The binder, an antibody Fv, covered a patch of the small ribosomal subunit protein uS10 from Rhodopirellula baltica where a helix, the loop after it and neighbouring strands meet. Aliphatic side chains lay in the middle of this surface, with charged and polar groups around them.

Target sequence: MSTGPSEVIRIRMEAYDHAVLDQSARDIVDTVKATASIVHGPIPLPTRIERYTVLSSPFVNKKARQQYEIRTHKRLVDIVQASAKTIEALNKLSLPAGVDIKIKASAR

Starting Fv: VH: QVQLVQSGAEVKKPGASVKVSCKAFGYIFTNYFIHWVRQAPGQGLEWVGWIRINNGKTNYAQKFQGRVTMTRDTSISTAYMELSRLRSDDTAVYYCARSNQIFFIPDIWGQGTMVTVSS VL: DIQMTQSPSSVSASVGDRVTIACRASESIAALLNWYQQRPGKAPQLLIYAANYLQSGVPSRFSGSGSGTDFTLTINSLQPEDFATYYCQQSERSEITFGGGTKLEIK

Predicted starting complex, target first:
């Protein structure tokens, strides 16, 4: 007996490094496909951008200003009707330190 | 082979702090989370928090915010939980348990550390 | 927070009986429900993960079922070593929560 037909597991992924994030999302998608579950994504979400201005000198001089930004990249992966085999396979994945994941299950 | 070994029992007075250790064997320590779960005598299991070993990130249950600190030392494969400003109702067995990084399934548990807080 | 409710809180049974323990989640957790056995004086041990998969080394008399909000643990043909406390636990969120436990006692 499998899980209910309309259940969706949404994996929300975030990282500062988009290349690491995209590889991790790919690993998840490939794992879901290899275990014959239905997957949607990875779906990019709006990047969160935090900007900082730091004065490099006490002089009143536009050249003395530096701007820094931190970008948080986001991806969604939806698993439709995830089997326990898919869950076990995903449990074996190792994620890089910079990738954060949140999971939400919902009915559709 | 895969196991978590915790430090020995502690007896503390109210207001003190306790630091419990959890040493990992037989697996790649940095690939997992460590959860801390406590159990007061005759009671159920209560989640205290987790630490993600590969980056040191923590998440604490709201009840313990401001009193608990979780750390790790990857060079000796050891996680720590420190609980401060102890009260008598902190008397419990404290367990560490590892979990994977996606579905958070605690699969291996330490033997537990009894912490007794008494006047 | 996802609340986990177990029933019954205790049950008396004899060796050879079939026992069913229920667990209900306050919101859907799909199949992300685990079961633990705790013998007196021992740490909890994982029995079942993802609602119905047996952990390695767990006897086949244990089985799990359910998805969404309603889950059951069934023990067929109780053995003496099965008299313990059983907990369900959701892993849909990293802030894991446990049910209140079901104490299985010898009749």
């Amino acid at each position: 007996m499998s899980t209910g037909p309309s259940e969706v597991i949404r994996i929300r992924m975030e990282a500062y490094d988009h290349a690491v994030l995209d590889q991790s999302a790919r690993d998840i998608v490939d794992t879901v496909k290899a275990t014959a579950s239905i997957v949607h994504g990875p779906i990019p979400l709006p990047t969160r951008i935090e900007r900082y201005t730091v004065l490099s000198s006490p002089f009143v001089n536009k050249k003395a200003r530096q701007q820094y930004e931190i970008r948080t990249h986001k991806r969604l992966v939806d698993i439709v009707q995830a089997s326990a085999k898919t869950i076990e396979a995903l449990n074996k994945l190792s994620l890089p330190a910079g990738v954060d994941i949140k999971i939400k299950a919902s009915a559709r | 082979q895969v196991q978590l070994v915790q430090s020995g029992a502690e007896v503390k007075k109210p207001g003190a702090s306790v630091k419990v250790s959890c040493k990992a064997f037989g697996y790649i320590f940095t690939n997992y989370f460590i959860h801390w779960v406590r159990q007061a005598p005759g009671q159920g299991l209560e989640w205290v928090g987790w630490i993600r070993i590969n980056n040191g990130k923590t998440n604490y249950a709201q009840k313990f915010q401001g009193r608990v600190t979780m750390t790790r030392d990857t060079s000796i494969s050891t996680a720590y939980m420190e609980l401060s400003r102890l009260r008598s109702d902190d008397t419990a067995v404290y367990y560490c348990a590892r979990s994977n990084q996606i579905f958070f399934i605690p699969d291996i548990w330490g033997q537990g550390t009894m912490v007794t807080v008494s006047s | 927070d996802i609340q986990m409710t177990q029933s019954p809180s205790s049950v008396s049974a004899s060796v050879g009986d079939r026992v069913t323990i229920a667990c209900r989640a306050s919101e859907s957790i799909a199949a992300l429900l685990n079961w633990y056995q705790q013998r007196p004086g021992k740490a909890p041990q994982l029995l079942i993960y993802a609602a119905n998969y047996l952990q390695s080394g767990v006897p086949s008399r244990f089985s799990g079922s359910g998805s969404g909000t309603d889950f059951t643990l069934t023990i067929n043909s109780l053995q003496p070593e099965d008299f313990a406390t059983y907990y369900c636990q959701q892993s849909e969120r990293s802030e894991i929560t446990f049910g209140g436990g079901t104490k299985l006692e010898i009749k």

All structures and affinity changes here came from a computer model's assessment of each mutant's interface, not from measurement. Heavy and light chain residues carry the prefixes H: and L:, and target residues have none. Numbering runs sequentially along each chain rather than by an antibody scheme.

## Mutant 1: heavy CDR3 and light CDR1

H:Q101W/L:A30R sharply decreased predicted affinity relative to the starting design, which remained the current lead. H:Q101 had hydrogen bonded to the L95 backbone. Tryptophan bonded to the L90 backbone instead and lay among I28, L90, L95, I101 and I103. L:A30 had rested against A105, whereas arginine put a positive charge near K104.

The Fv shifted, and H:R52 lost its salt bridge to D100. Either the bulky ring or the charge repulsion could have been responsible.

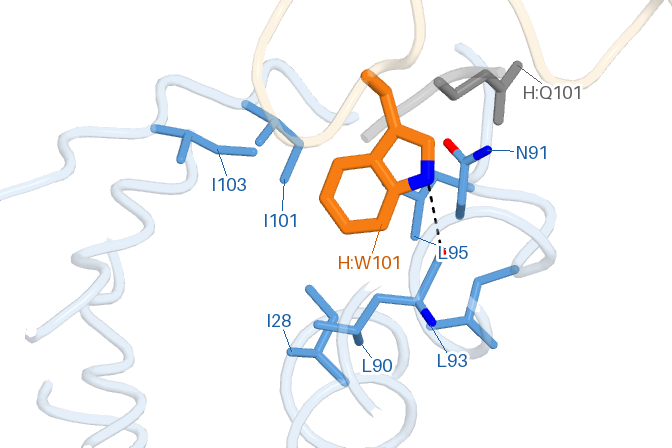
H:Q101W among target residues including I28, L90, L95 and I103, with the old side chain gray, the new one orange and the target's residues blue. Dashes in these pictures mark polar contacts in a single prediction; the description keeps to bonds found in a majority of the models.

## Mutant 2: heavy CDR3

With H:F103I, predicted affinity was essentially unchanged, and the substitution was not kept. Phenylalanine had reached I87, L90 and I103, while the smaller isoleucine met only I87. New contacts from L:S28 to S106 and A107 may have offset the lost packing.

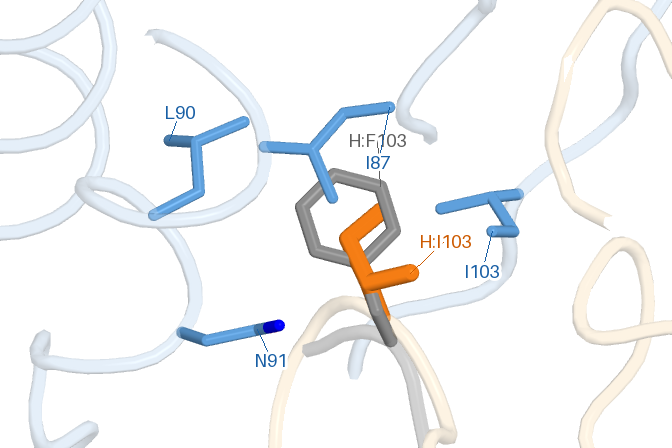
H:F103I beside target I87, L90, N91 and I103.

## Mutant 3: light CDR3

L:E92L increased predicted affinity and became the current lead. Glutamate had lain against K104 and A105 and hydrogen bonded to the A105 backbone. Leucine gave up that bond but extended the packing to I103. A nonpolar side chain plausibly suited this stretch of strand because it avoided the cost of partly burying a charge. Elsewhere, H:I102 gained contact with I101, and H:N55 settled against A97.

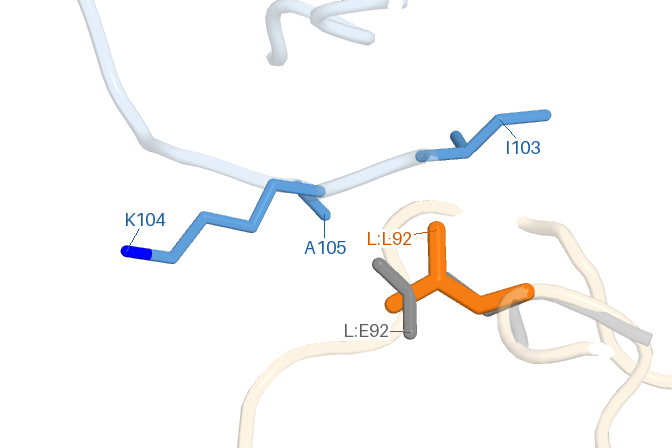
L:E92L alongside target I103, K104 and A105.

## Mutant 4: heavy CDR2 and light CDR3

A large decrease in predicted affinity followed H:R52W/L:L92Y, and both substitutions were dropped. H:R52 had formed a salt bridge with D100 and hydrogen bonds to the backbone of L95, P96 and V99. Tryptophan, uncharged and with only one side-chain donor, merely grazed V99 and D100. L:Y92 bonded to the backbone of A105 and S106 but lost leucine's packing against I103 and K104.

The binder moved, and H:N54 and H:N55 lost their bonds to the target loop. Disruption of this polar network was a likely cause, although the tyrosine may have contributed.

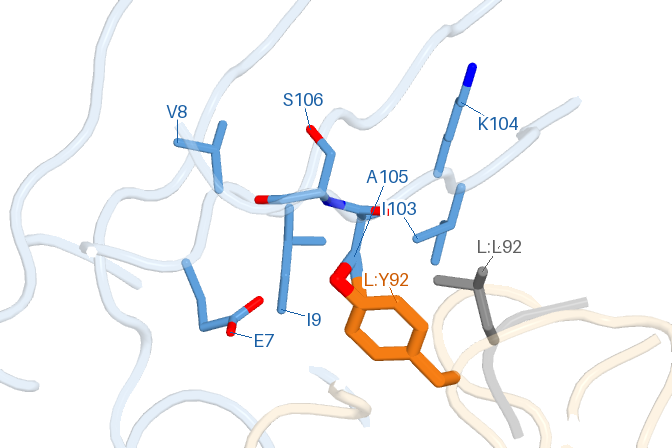
L:L92Y with target E7 to I9 and I103 to S106.

## Mutant 5: heavy CDR3 and light CDR1

Predicted affinity increased with H:N100G/L:A30V/L:A31L, and all three substitutions joined L:E92L in the current lead. L:A31 had made no consistent contact, whereas leucine reached A82, S83 and I87 at the start of the helix. L:V30 retained alanine's contacts with E7 and I9 and added A105. H:N100 had rested against N91 and bonded to its backbone, but glycine hardly reached it.

The wider nonpolar coverage by the light chain offered a reasonable explanation, though no substitution was tested alone.

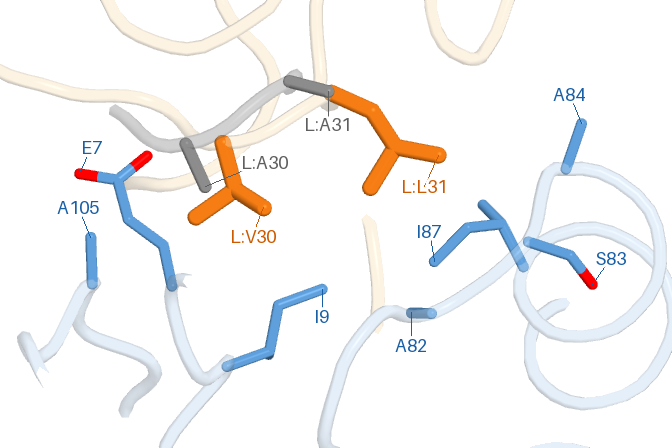
L:A30V/L:A31L amid target residues including E7, I9, A82, S83, I87 and A105.

## Mutant 6: light CDR3

L:R93Q left predicted affinity about where it was, so the current lead stood. Arginine had only brushed I103, and glutamine made no lasting contact. L:R93 had been near the like-charged K104 in the starting design but not in the current lead, so there was probably little repulsion to relieve.

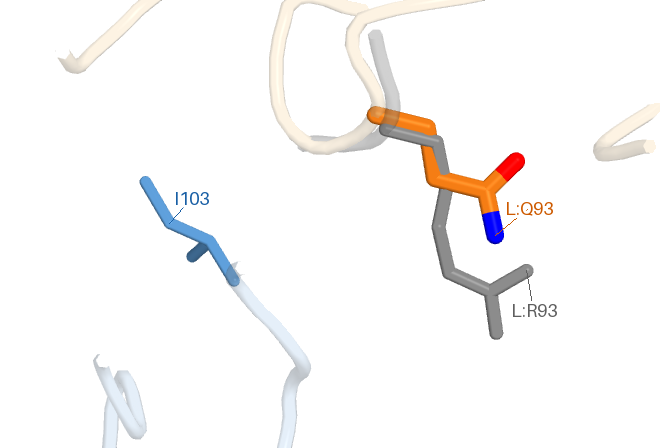
L:R93Q near target I103.

## Mutant 7: light CDR1 and CDR3

L:L31F/L:L92F made no appreciable difference to predicted affinity, and both leucines stayed. L:F31 lay against P5 and I9 in place of A82, S83 and I87. L:F92 kept the contacts with I103 and K104 and added A105, while H:I102 lost L93 and I101. The rings appeared to redistribute the packing without improving it overall.

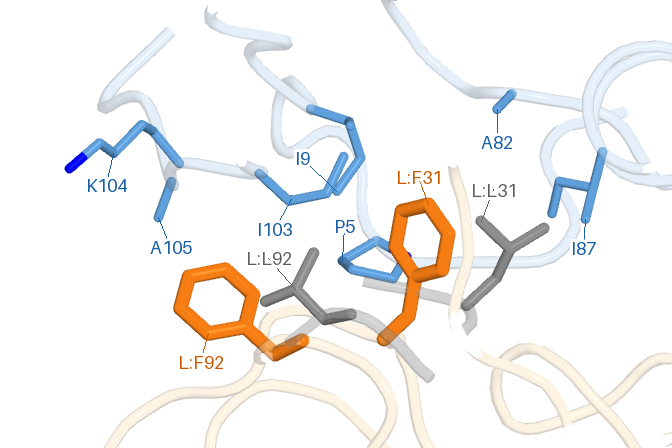
L:L31F/L:L92F with target P5, I9, A82, I87 and I103 to A105.

## Mutant 8: heavy CDR1, light CDR2 and CDR3

For H:F33Y/L:Y53L/L:R93Q, predicted affinity held roughly steady, and none of the three was carried forward. L:Y53 had lain against A84 and E88 and hydrogen bonded to E88. Leucine preserved the packing without the bond, suggesting that the bond was worth little. Neither H:F33 nor H:Y33 engaged the target consistently, and L:Q93, like the arginine, only skimmed I103.

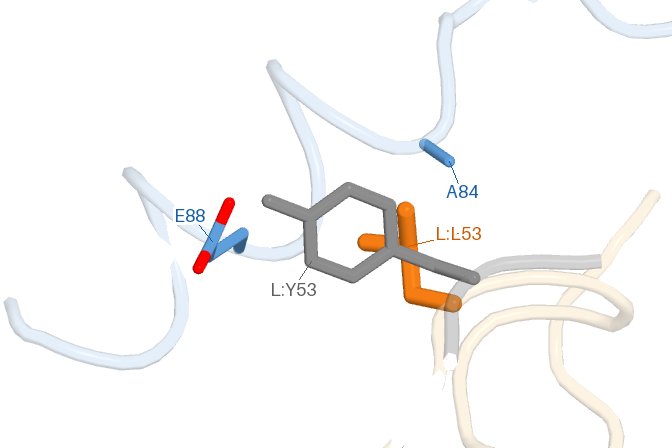
L:Y53L next to target A84 and E88.

## Mutant 9: heavy CDR2

H:R52V/H:K57H decreased predicted affinity steeply and was set aside. Both original side chains had formed salt bridges with D100, and the arginine had also bonded to the backbone of L95, P96 and V99. Neither the short valine nor the mostly neutral histidine kept any steady contact. The result pointed to a need for positive charge and hydrogen bond donors here, without separating the two positions.

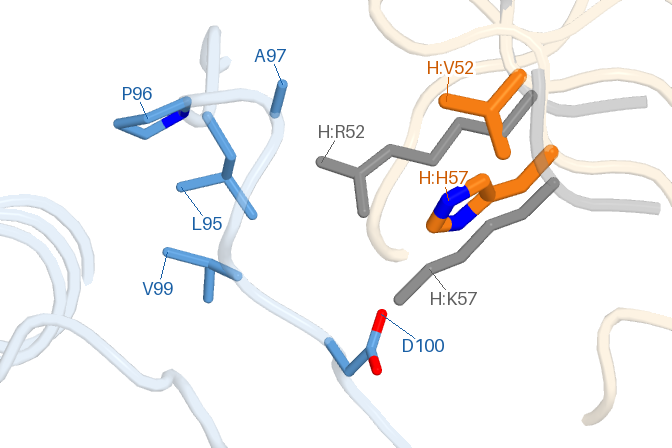
H:R52V/H:K57H opposite target L95, P96, A97, V99 and D100.

## Mutant 10: light CDR3

Predicted affinity scarcely moved with L:I96V, and isoleucine was retained. Neither side chain made stable contact with the target, consistent with the loss of a methyl group mattering little here.

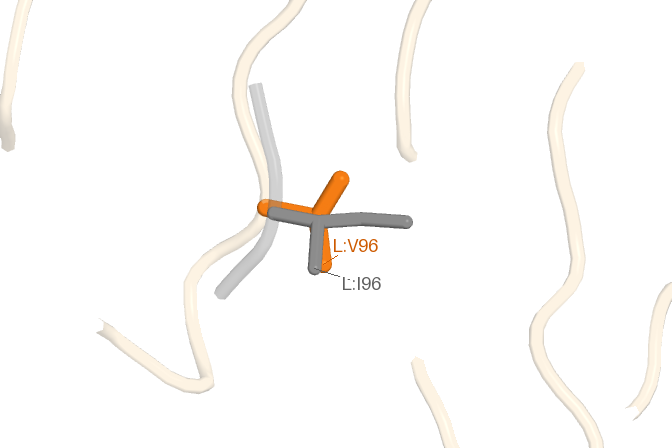
L:I96V, with no target residue close enough to be drawn.

## Mutant 11: heavy CDR2 and CDR3, light CDR1

H:N55F/H:Q101L/L:L32H brought a large decrease in predicted affinity, leaving the current lead in place. H:N55 and H:Q101 had hydrogen bonded to the backbone of A97 and L95, respectively. Their replacements still touched the loop, H:F55 at P96 and A97 and H:L101 at S94 and L95, but neither side chain could form such bonds. L:L32 had packed against I9 and I87, whereas histidine made only glancing contact with I103 to A105.

The Fv repositioned, and the salt bridge from H:R52 to D100 broke. Lost backbone bonds and lost hydrophobic packing could both have played a part.

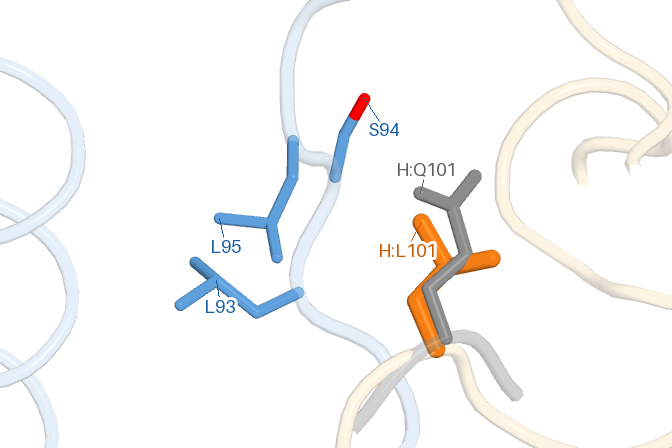
H:Q101L beside target L93, S94 and L95.

## Mutant 12: heavy CDR1 and CDR3

H:N31K/H:F104H slightly increased predicted affinity, and both substitutions entered the current lead. H:N31 had hydrogen bonded to S94, and lysine leaned against that residue instead. Neither H:F104 nor H:H104 had a persistent contact with the target. The contacts did not explain this small gain.

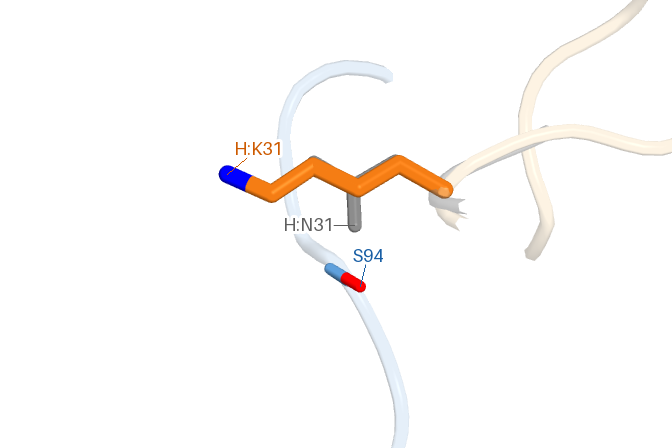
H:N31K next to target S94.

## Mutant 13: heavy CDR2

Predicted affinity decreased with H:R52F, so arginine stayed. Phenylalanine rested against A97 but replaced neither the D100 salt bridge nor the bonds to the L95, P96 and V99 backbone. H:N54 and H:N55 also lost their backbone bonds. This single substitution isolated the position, and it suggested that arginine both gripped the target loop and helped hold its own neighbours against it.

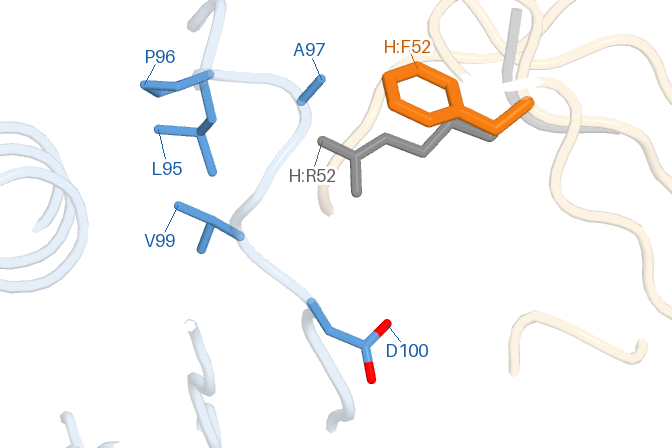
H:R52F facing target L95, P96, A97, V99 and D100.

## Mutant 14: heavy and light CDR2

H:K57R/L:N52S had little effect on predicted affinity and was not adopted. Arginine preserved lysine's salt bridge to D100 and added some packing there, so either cation seemed adequate. L:N52 had been only marginally in touch with A84, leaving little to lose when serine made no regular contact.

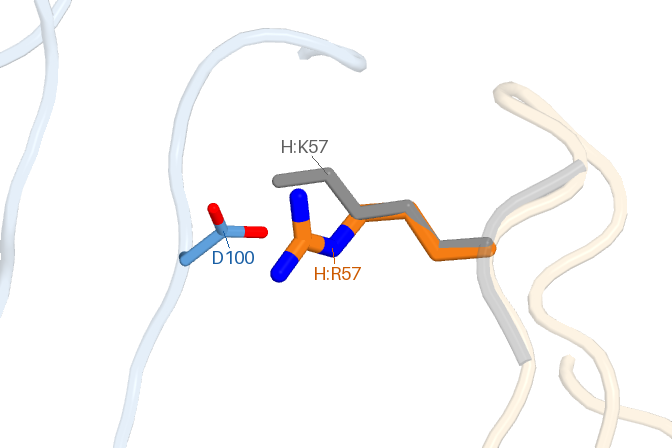
H:K57R beside target D100.

## The final design

Mutant 12 was the best design overall, with predicted affinity far above that of the start. It carried H:N31K/H:N100G/H:F104H and L:A30V/L:A31L/L:E92L.

Final Fv: VH: QVQLVQSGAEVKKPGASVKVSCKAFGYIFTKYFIHWVRQAPGQGLEWVGWIRINNGKTNYAQKFQGRVTMTRDTSISTAYMELSRLRSDDTAVYYCARSGQIFHIPDIWGQGTMVTVSS VL: DIQMTQSPSSVSASVGDRVTIACRASESIVLLLNWYQQRPGKAPQLLIYAANYLQSGVPSRFSGSGSGTDFTLTINSLQPEDFATYYCQQSLRSEITFGGGTKLEIK

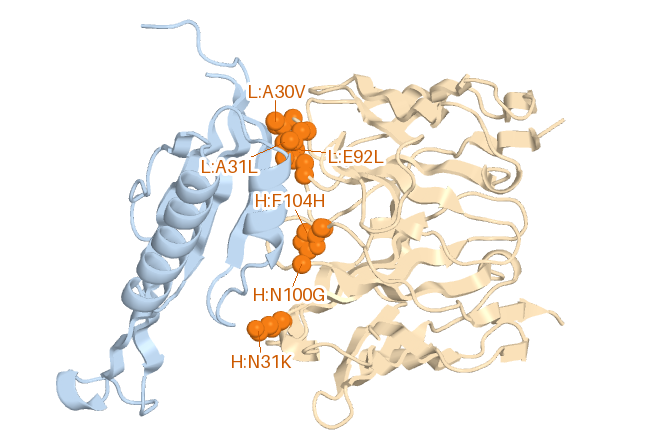
The whole final complex, with the target pale blue, the binder pale orange and side chains that differ from the start as orange spheres.

## What the target wanted from a binder

At the loop and strand from L95 to D100, the predictions favored hydrogen bond donors and positive charge. H:R52 had the clearest support, since every mutant that replaced it decreased predicted affinity. Lysine or arginine at H:57 supplied another salt bridge to D100, and the amides H:N54, H:N55 and H:Q101 bonded to the loop backbone.

Over the helix and adjacent strands, the predictions favored nonpolar side chains of moderate size. H:I102 and H:F103 covered the area around L90, although isoleucine served about as well at H:103. L:V30, L:L31 and L:L32 spanned I9 and I87, and leucine outperformed glutamate at L:92 against I103 and K104. Enlarging L:31 and L:92 together to phenylalanine added nothing.

The main thing to avoid, by these predictions, was trading the loop's polar partners for hydrophobic or aromatic residues, even ones that made new contacts. Arginine near K104 at L:30 and histidine at L:32 were also suspect, though each was seen only alongside other substitutions.